# Side-chain replacements in a nanobody against a Vibrio parahaemolyticus regulator

The target was a helix-turn-helix transcriptional regulator from Vibrio parahaemolyticus.

Target sequence: MELSKPTKLLATGKVLELLGVSRSSLDKLGQDGKFPKPLRVVKNRNSWPDSEVRMMILVFSSDASDDVIKSKVKEIEEARKGLI

Starting nanobody, numbered sequentially along the chain: QVQLVETGGGLVQTGGSLRLSCKASGRTSSITVSGWFRQAPGKERDFVAKIVRKLGITTYADSVKGRFTISRDNASNMVYLLMNNLKPEDTAVYYCAALVSEYTLNITLENVAYWGQGTQVTVSS

Computed backbone of the complex, before any changes:
């Protein structure tokens, strides 16, 4: 994540495109704690910061275990609370 | 730096089955997505199936859903395509493909980093 750039929010469709997965696969990842929960800036519209999606792609591209993946998701969601 | 080698192609009758194999060698840890594409005579090369290396998440072209299964062997750098209930329209050269990307897990013709040599599958009527 670049500190000087505003965060872009990605809608579900763009996230599905970047991950190359179905909506049900994305939902399963979320249920399993392997993908950050969406933000709901607008009622009934899921979104994700683009930086978080890219971090998860990097993690999925690594030799990370399931436990490491889940730990990264927790780290991402904790950072949303304004902690630096 | 990655080499992909397909085997398992051949001639099969309509309704039959084949299993294609793809052996990856070299810097295989860089592969993020493995996939299969196919090219029928006179057609463009087209997506068949993919598997995300670490998560095992699979995606299929609509034309093969329910008939084809992509999988990976945990003990080796092997990727398989099990093709059941084959139809004459499945006749094509099948190519193993690998994506190396930090930006997307959506493998396309434009972003494939490594291709295999192809293996012919012919489905007779």
């Amino acid at each position: 994540m670049e500190l000087s750039k505003p965060t872009k929010l990605l809608a579900t469709g763009k996230v599905l495109e970047l991950l190359g997965v179905s909506r049900s696969s994305l939902d399963k990842l979320g249920q399993d704690g392997k993908f950050p929960k969406p933000l709901r800036v607008v009622k009934n519209r899921n979104s994700w910061p683009d930086s978080e999606v890219r971090m998860m792609i990097l993690v999925f591209s690594s030799d990370a275990s399931d436990d490491v993946i889940k730990s990264k998701v927790k780290e991402i969601e904790e950072a949303r609370k304004g902690l630096i | 730096q990655v080499q992909l080698v397909e085997t398992g192609g051949g001639l099969v009758q309509t309704g039959g089955s084949l299993r294609l194999s793809c052996k990856a060698s070299g810097r295989t840890s860089s592969i993020t997505v493995s996939g299969w594409f196919r090219q029928a005579p006179g057609k463009e090369r087209d997506f068949v199936a993919k598997i995300v290396r670490k998560l095992g998440i699979t995606t299929y072209a609509d034309s093969v859903k329910g008939r084809f299964t992509i999988s990976r062997d945990n003990a080796s750098n092997m990727v398989y395509l099990l093709m059941n209930n084959l139809k004459p329209e499945d006749t094509a050269v099948y190519y193993c493909a690998a994506l190396v990307s930090e930006y997307t897990l959506n493998i396309t013709l434009e972003n494939v980093a490594y291709w295999g040599q192809g293996t012919q599958v012919t489905v007779s009527s």

Every structure and binding outcome described here was computed rather than measured.

1. Nanobody leucine 105, in CDR3, was changed to glutamine. The leucine had lain against target Leu19, Ile57 and Phe60, with a backbone-to-backbone hydrogen bond to Leu18. Predicted binding decreased, and the starting design remained the running best. No reliable binding arrangement emerged, probably because a polar amide suits this hydrophobic patch poorly.

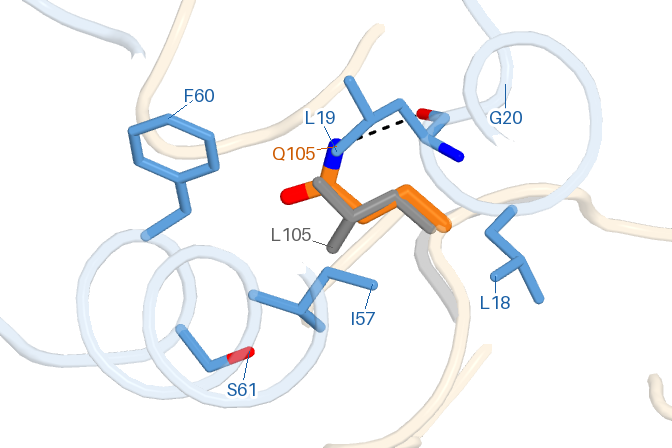
Leucine 105 (gray) to glutamine (orange), with target Leu19, Ile57 and Phe60 (blue). Each close-up shows one of several predicted models, with close polar atoms joined by dashes; some don't hold up in repeat predictions, and the text doesn't count them.

2. This variant combined leucine 105 to tryptophan with lysine 54 to leucine. The CDR2 lysine had touched target Phe60, Asp63 and Ala64 and hydrogen-bonded to the Asp63 backbone. Introducing the pair greatly weakened predicted binding. The nanobody could not be placed reliably, and either added bulk or the lost lysine could have been responsible.

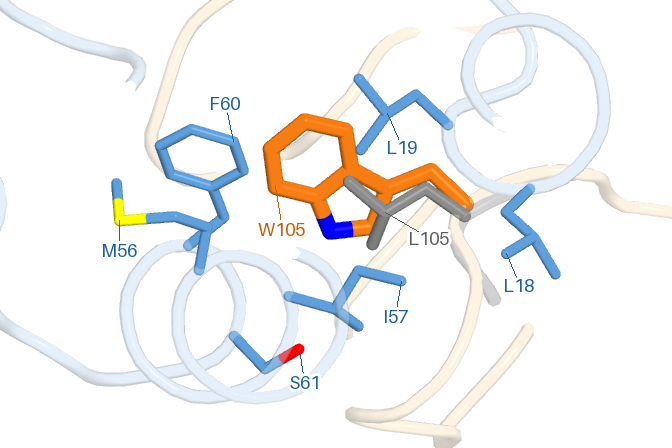
Leucine 105 to tryptophan, laid onto the earlier design's pose, with target Leu19, Ile57 and Phe60.

3. In CDR2, lysine 50 to valine was paired with arginine 53 to histidine. The lysine had hydrogen-bonded to the backbone of target Gly20, and the arginine had formed a salt bridge with Asp63. The prediction was unfavorable, and the pair was dropped. The complex was uncertain; two positive charges had gone together, so their effects could not be separated.

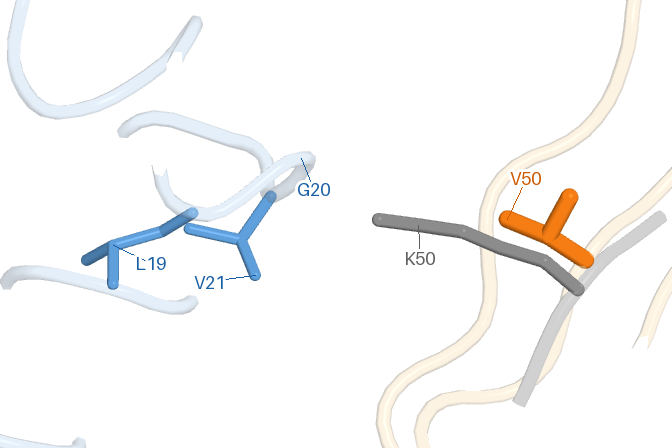
Lysine 50 to valine, with target Leu19, Gly20 and Val21.

4. Threonine 104 and asparagine 106, in CDR3, were both changed to serine. They had hydrogen-bonded to the backbones of target Leu18 and Glu17, respectively. The result was poorer predicted binding, with no dependable model of the complex. Serine can donate hydrogen bonds, but may have lacked the shape or reach needed at one or both positions.

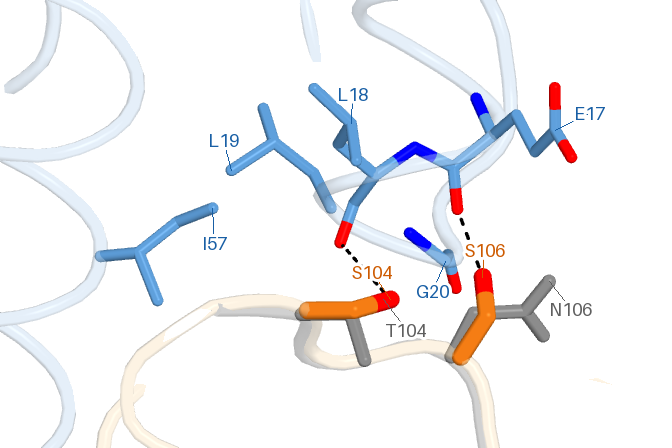
Threonine 104 and asparagine 106 to serine, with target Glu17, Leu18 and Gly20.

5. Leucine 105 to arginine placed a charged residue where the leucine had met target Leu19, Ile57 and Phe60. Predicted binding fell sharply, and the nanobody's position was unresolved. Burying a long, charged side chain in this patch was probably even costlier than burying glutamine.

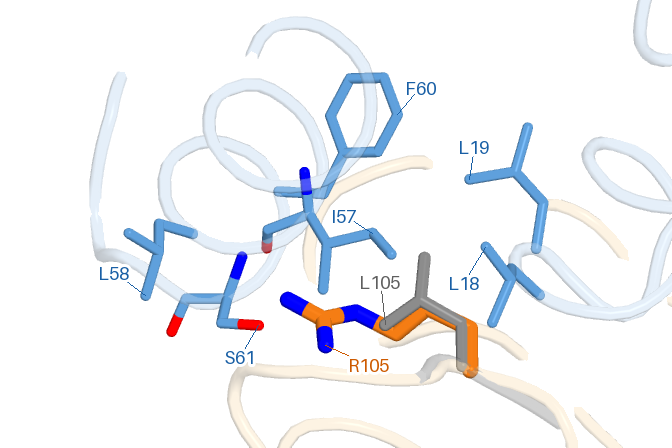
Leucine 105 to arginine, laid onto the earlier design's pose, with target Leu19, Ile57 and Phe60.

6. Tyrosine 103, a CDR3 residue that only grazed target Leu18 and Ile57, was changed to valine. Modelled binding improved, and this variant became the running best. Valine made equally marginal contact, but nanobody Ser101 gained a hydrogen bond through its backbone to target Ser61. Removing the ring may have let the loop settle differently.

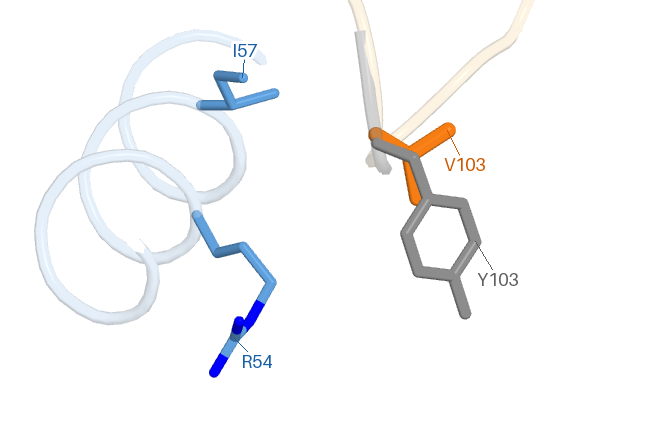
Tyrosine 103 to valine, with target Arg54 and Ile57.

7. Valine 52 to glutamine, in CDR2, accompanied serine 101 to isoleucine, in CDR3. The valine had no consistent target contact, while the serine's backbone bonded to target Ser61. The prediction was favorable, and both were carried forward. Gln52 hydrogen-bonded to the backbone of target Leu19, Ile101 made no lasting contact, and nanobody Lys54 stopped leaning on Asp63. The new bond was a plausible cause, although neither replacement was tested alone.

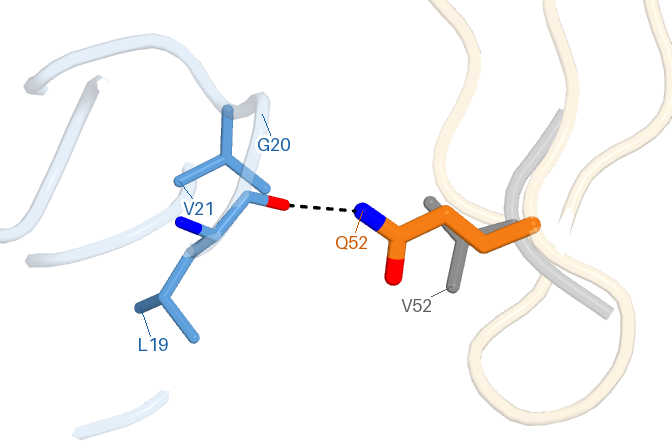
Valine 52 to glutamine, with target Leu19, Gly20 and Val21.

8. Threonine 104, hydrogen-bonded to the backbone of target Leu18, was changed to methionine. Predicted binding was poorer, so threonine stayed. Methionine rested against Leu18 without the hydrogen bond, suggesting that nonpolar contact did not compensate for the lost hydroxyl.

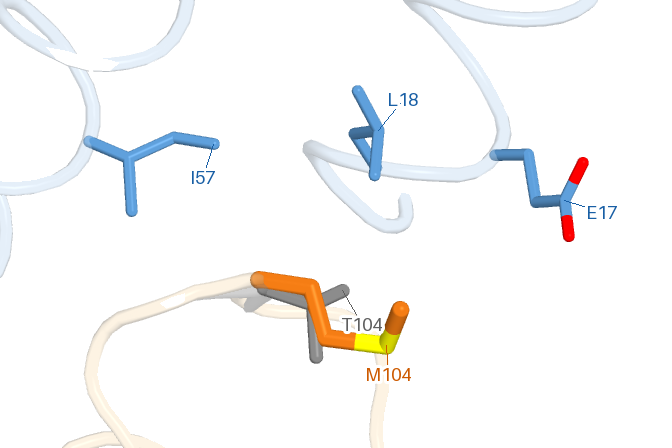
Threonine 104 to methionine, with target Glu17, Leu18 and Ile57.

9. Lysine 54 to leucine was tested alone. In the running best, the lysine lay against target Phe60 and Ile69 and hydrogen-bonded to the Ala64 backbone. Predicted binding showed a large decrease, and no reliable complex was obtained. Lysine probably served twice, its carbon chain covering hydrophobic residues and its amine reaching the backbone, whereas leucine offered only the hydrophobic part.

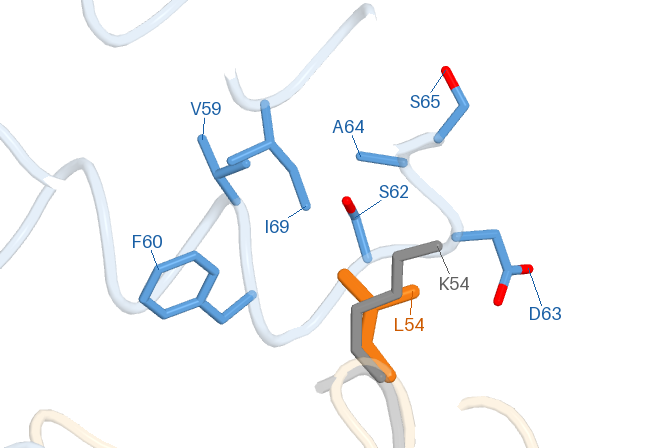
Lysine 54 to leucine, with target Phe60, Ala64 and Ile69.

10. Arginine 53, which now bonded to the backbone of target Ser61 as well as pairing with Asp63, was changed to lysine. Predicted binding was left essentially unchanged, and arginine was retained. Lysine held no persistent contact, so those particular bonds appeared dispensable, perhaps because a positive charge remained near Asp63.

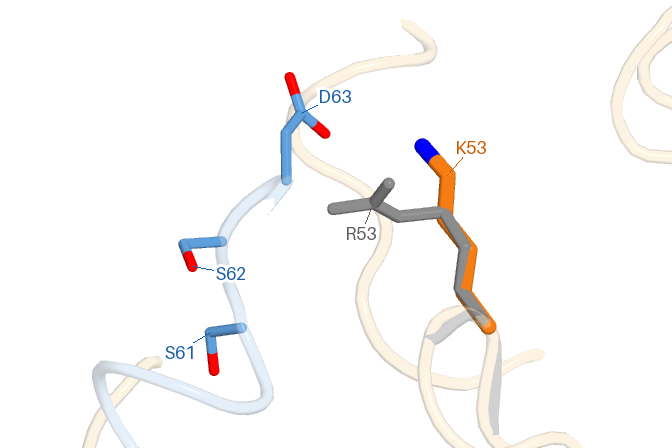
Arginine 53 to lysine, with target Ser61, Ser62 and Asp63.

11. Asparagine 106, which touched target Gly20 and hydrogen-bonded to the Glu17 backbone, was changed to arginine. The computed effect was unfavorable, and asparagine stayed. Arginine lay against Glu17 but formed no salt bridge and lost both original interactions. The shorter amide probably matched the distance to the backbone better.

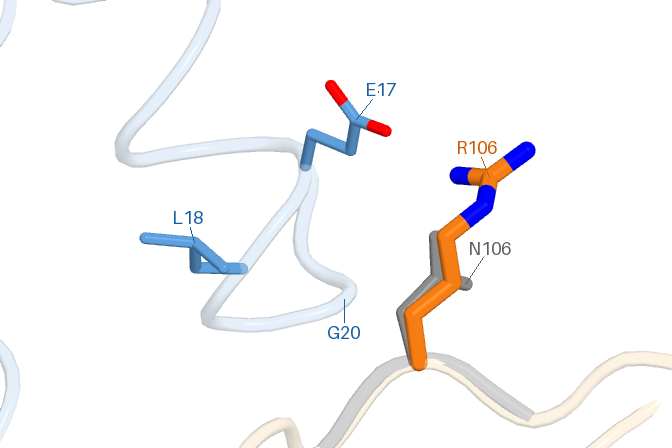
Asparagine 106 to arginine, with target Glu17, Leu18 and Gly20.

12. Arginine 53, the partner of target Ser61 and Asp63, was changed to tyrosine. This gave poorer predicted binding and was not kept. Like lysine, tyrosine made no consistent contact, so the difference between them may have reflected the loss of positive charge or the rigid ring.

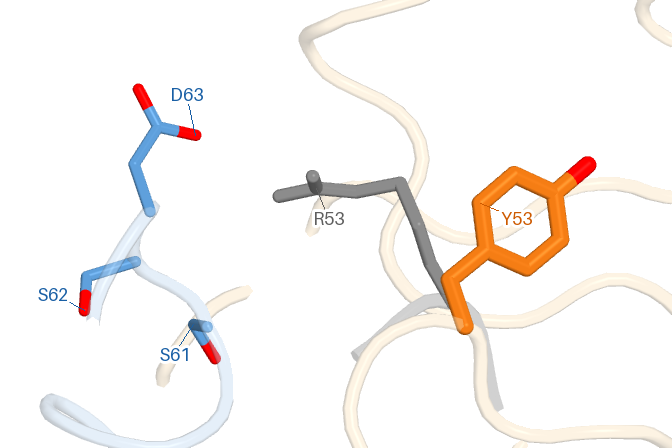
Arginine 53 to tyrosine, with target Ser61, Ser62 and Asp63.

13. Nanobody isoleucine 57 to leucine was combined with glutamate 102 to isoleucine. The CDR2 isoleucine had contacted target Val21, Ser25 and Leu29, and the CDR3 glutamate had rested on Leu58. Predicted binding decreased, and neither was kept. Ile102 still touched target Leu58, while the new leucine no longer reached Leu29. That gap may have mattered, but the pairing left the cause open.

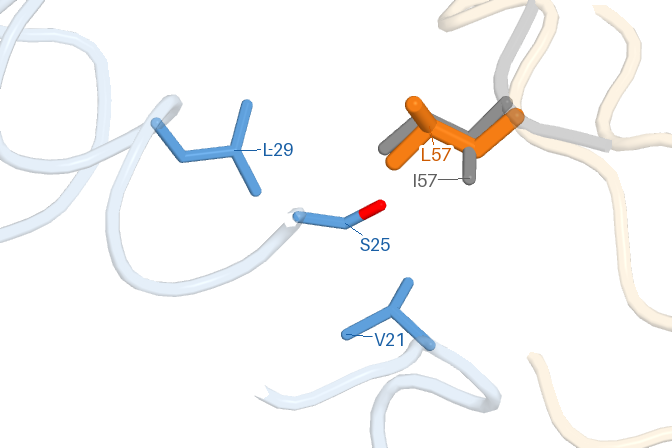
Nanobody isoleucine 57 to leucine, with target Val21, Ser25 and Leu29.

14. Leucine 105, now seated against target Leu19 and Phe60, was changed to phenylalanine. Modelled binding was greatly weakened. Phenylalanine kept those contacts and the backbone bond to Leu18, and also reached target Ile57, but nanobody Asn106 lost its hold on Glu17 and Gly20. The ring may have displaced its neighbor, suggesting that size mattered here as well as hydrophobicity.

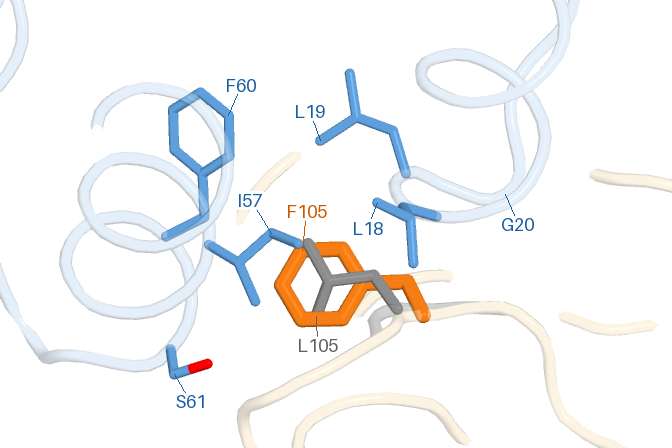
Leucine 105 to phenylalanine, with target Leu19, Gly20, Ile57 and Phe60.

15. Glutamine 52 to phenylalanine was paired with lysine 54 to valine. The original residues had hydrogen-bonded to the backbones of target Leu19 and Ala64, respectively. The prediction was strongly unfavorable, and the binding arrangement was uncertain. Neither new side chain could supply such a bond, although variant 9 suggested that losing the lysine might have been enough.

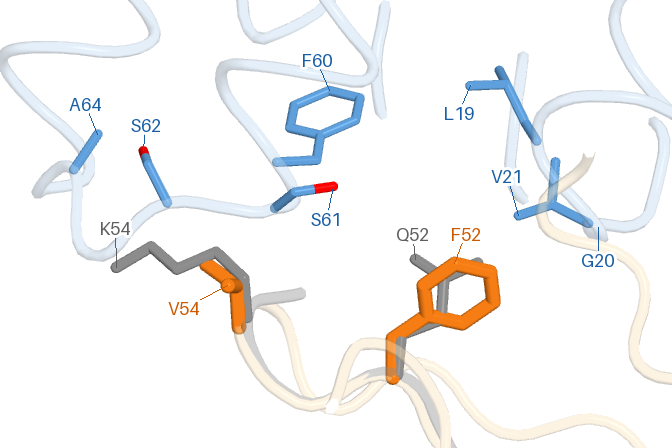
Glutamine 52 to phenylalanine and lysine 54 to valine, laid onto the earlier design's pose, with target Leu19, Phe60 and Ala64.

16. Leucine 55, a CDR2 residue lying against target Leu29 and Phe60, was changed to valine. Predicted binding was far poorer, and no trustworthy placement was found. Valine is also hydrophobic, but was probably too short to span both target side chains.

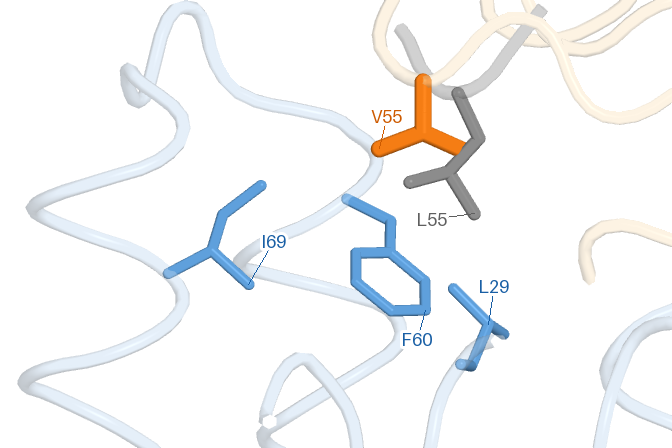
Leucine 55 to valine, with target Leu29, Phe60 and Ile69.

17. Glutamate 102, which rested on target Leu58, was changed to serine. Predicted binding showed a large increase, and this variant became the running best. Serine merely brushed target Ile57, while nanobody Ile101 came to lie against Ser61. Removing a charge from beside a hydrophobic residue may have helped, as may the room left by a small side chain; isoleucine here had been tested only in a pair.

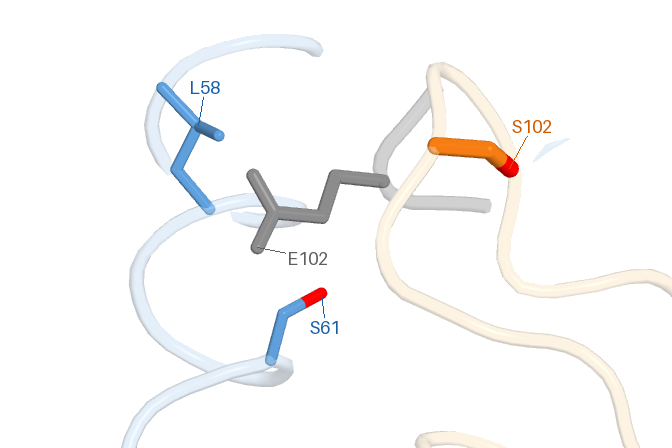
Glutamate 102 to serine, with target Leu58 and Ser61.

18. Nanobody isoleucine 57, in contact with target Val21, Ser25 and Leu29, was changed to valine. Predicted binding weakened, so isoleucine stayed. Valine reached only Val21, and the hydrogen bond to the target Gly20 backbone passed from nanobody Lys50 to Gln52. As with leucine, contact with Leu29 was lost, suggesting that isoleucine's length and branching both suited this surface.

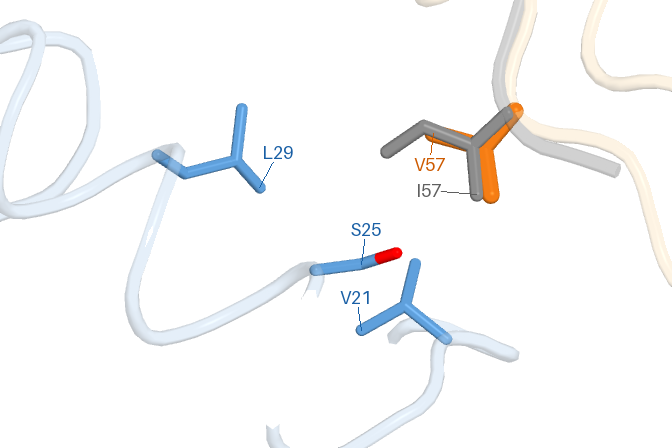
Nanobody isoleucine 57 to valine, with target Val21, Ser25 and Leu29.

The best design overall was variant 17, which carried valine 52 to glutamine, serine 101 to isoleucine, glutamate 102 to serine and tyrosine 103 to valine. Its interface was modelled with confidence, and its predicted binding was far better than that of the starting design.

Final sequence: QVQLVETGGGLVQTGGSLRLSCKASGRTSSITVSGWFRQAPGKERDFVAKIQRKLGITTYADSVKGRFTISRDNASNMVYLLMNNLKPEDTAVYYCAALVISVTLNITLENVAYWGQGTQVTVSS

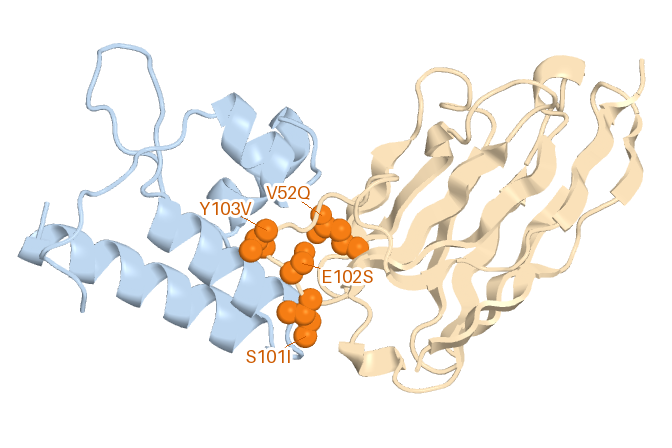
The final complex, with the target pale blue, the nanobody pale orange and the side chains that differ from the start as orange spheres.

The predictions favored closely fitted aliphatic side chains against the target's hydrophobic surface: nanobody Leu105 on Leu19 and Phe60, Leu55 on Leu29 and Phe60, and Ile57 on Val21, Ser25 and Leu29. They also favored hydrogen-bond donors facing the target backbone. Nanobody Asn106, Thr104, Gln52 and Lys50 met target Glu17 through Gly20, respectively, while Lys54 bonded to Ala64 and covered Phe60. Position 53, near target Asp63, accepted arginine or lysine, and the smaller serine and valine were preferred at 102 and 103.

The predictions argued against polar, charged or aromatic residues at nanobody position 105, shorter side chains at 55 and 57, nonpolar replacements at 54 and 104, arginine at 106, tyrosine at 53, and glutamate at 102 beside target Leu58.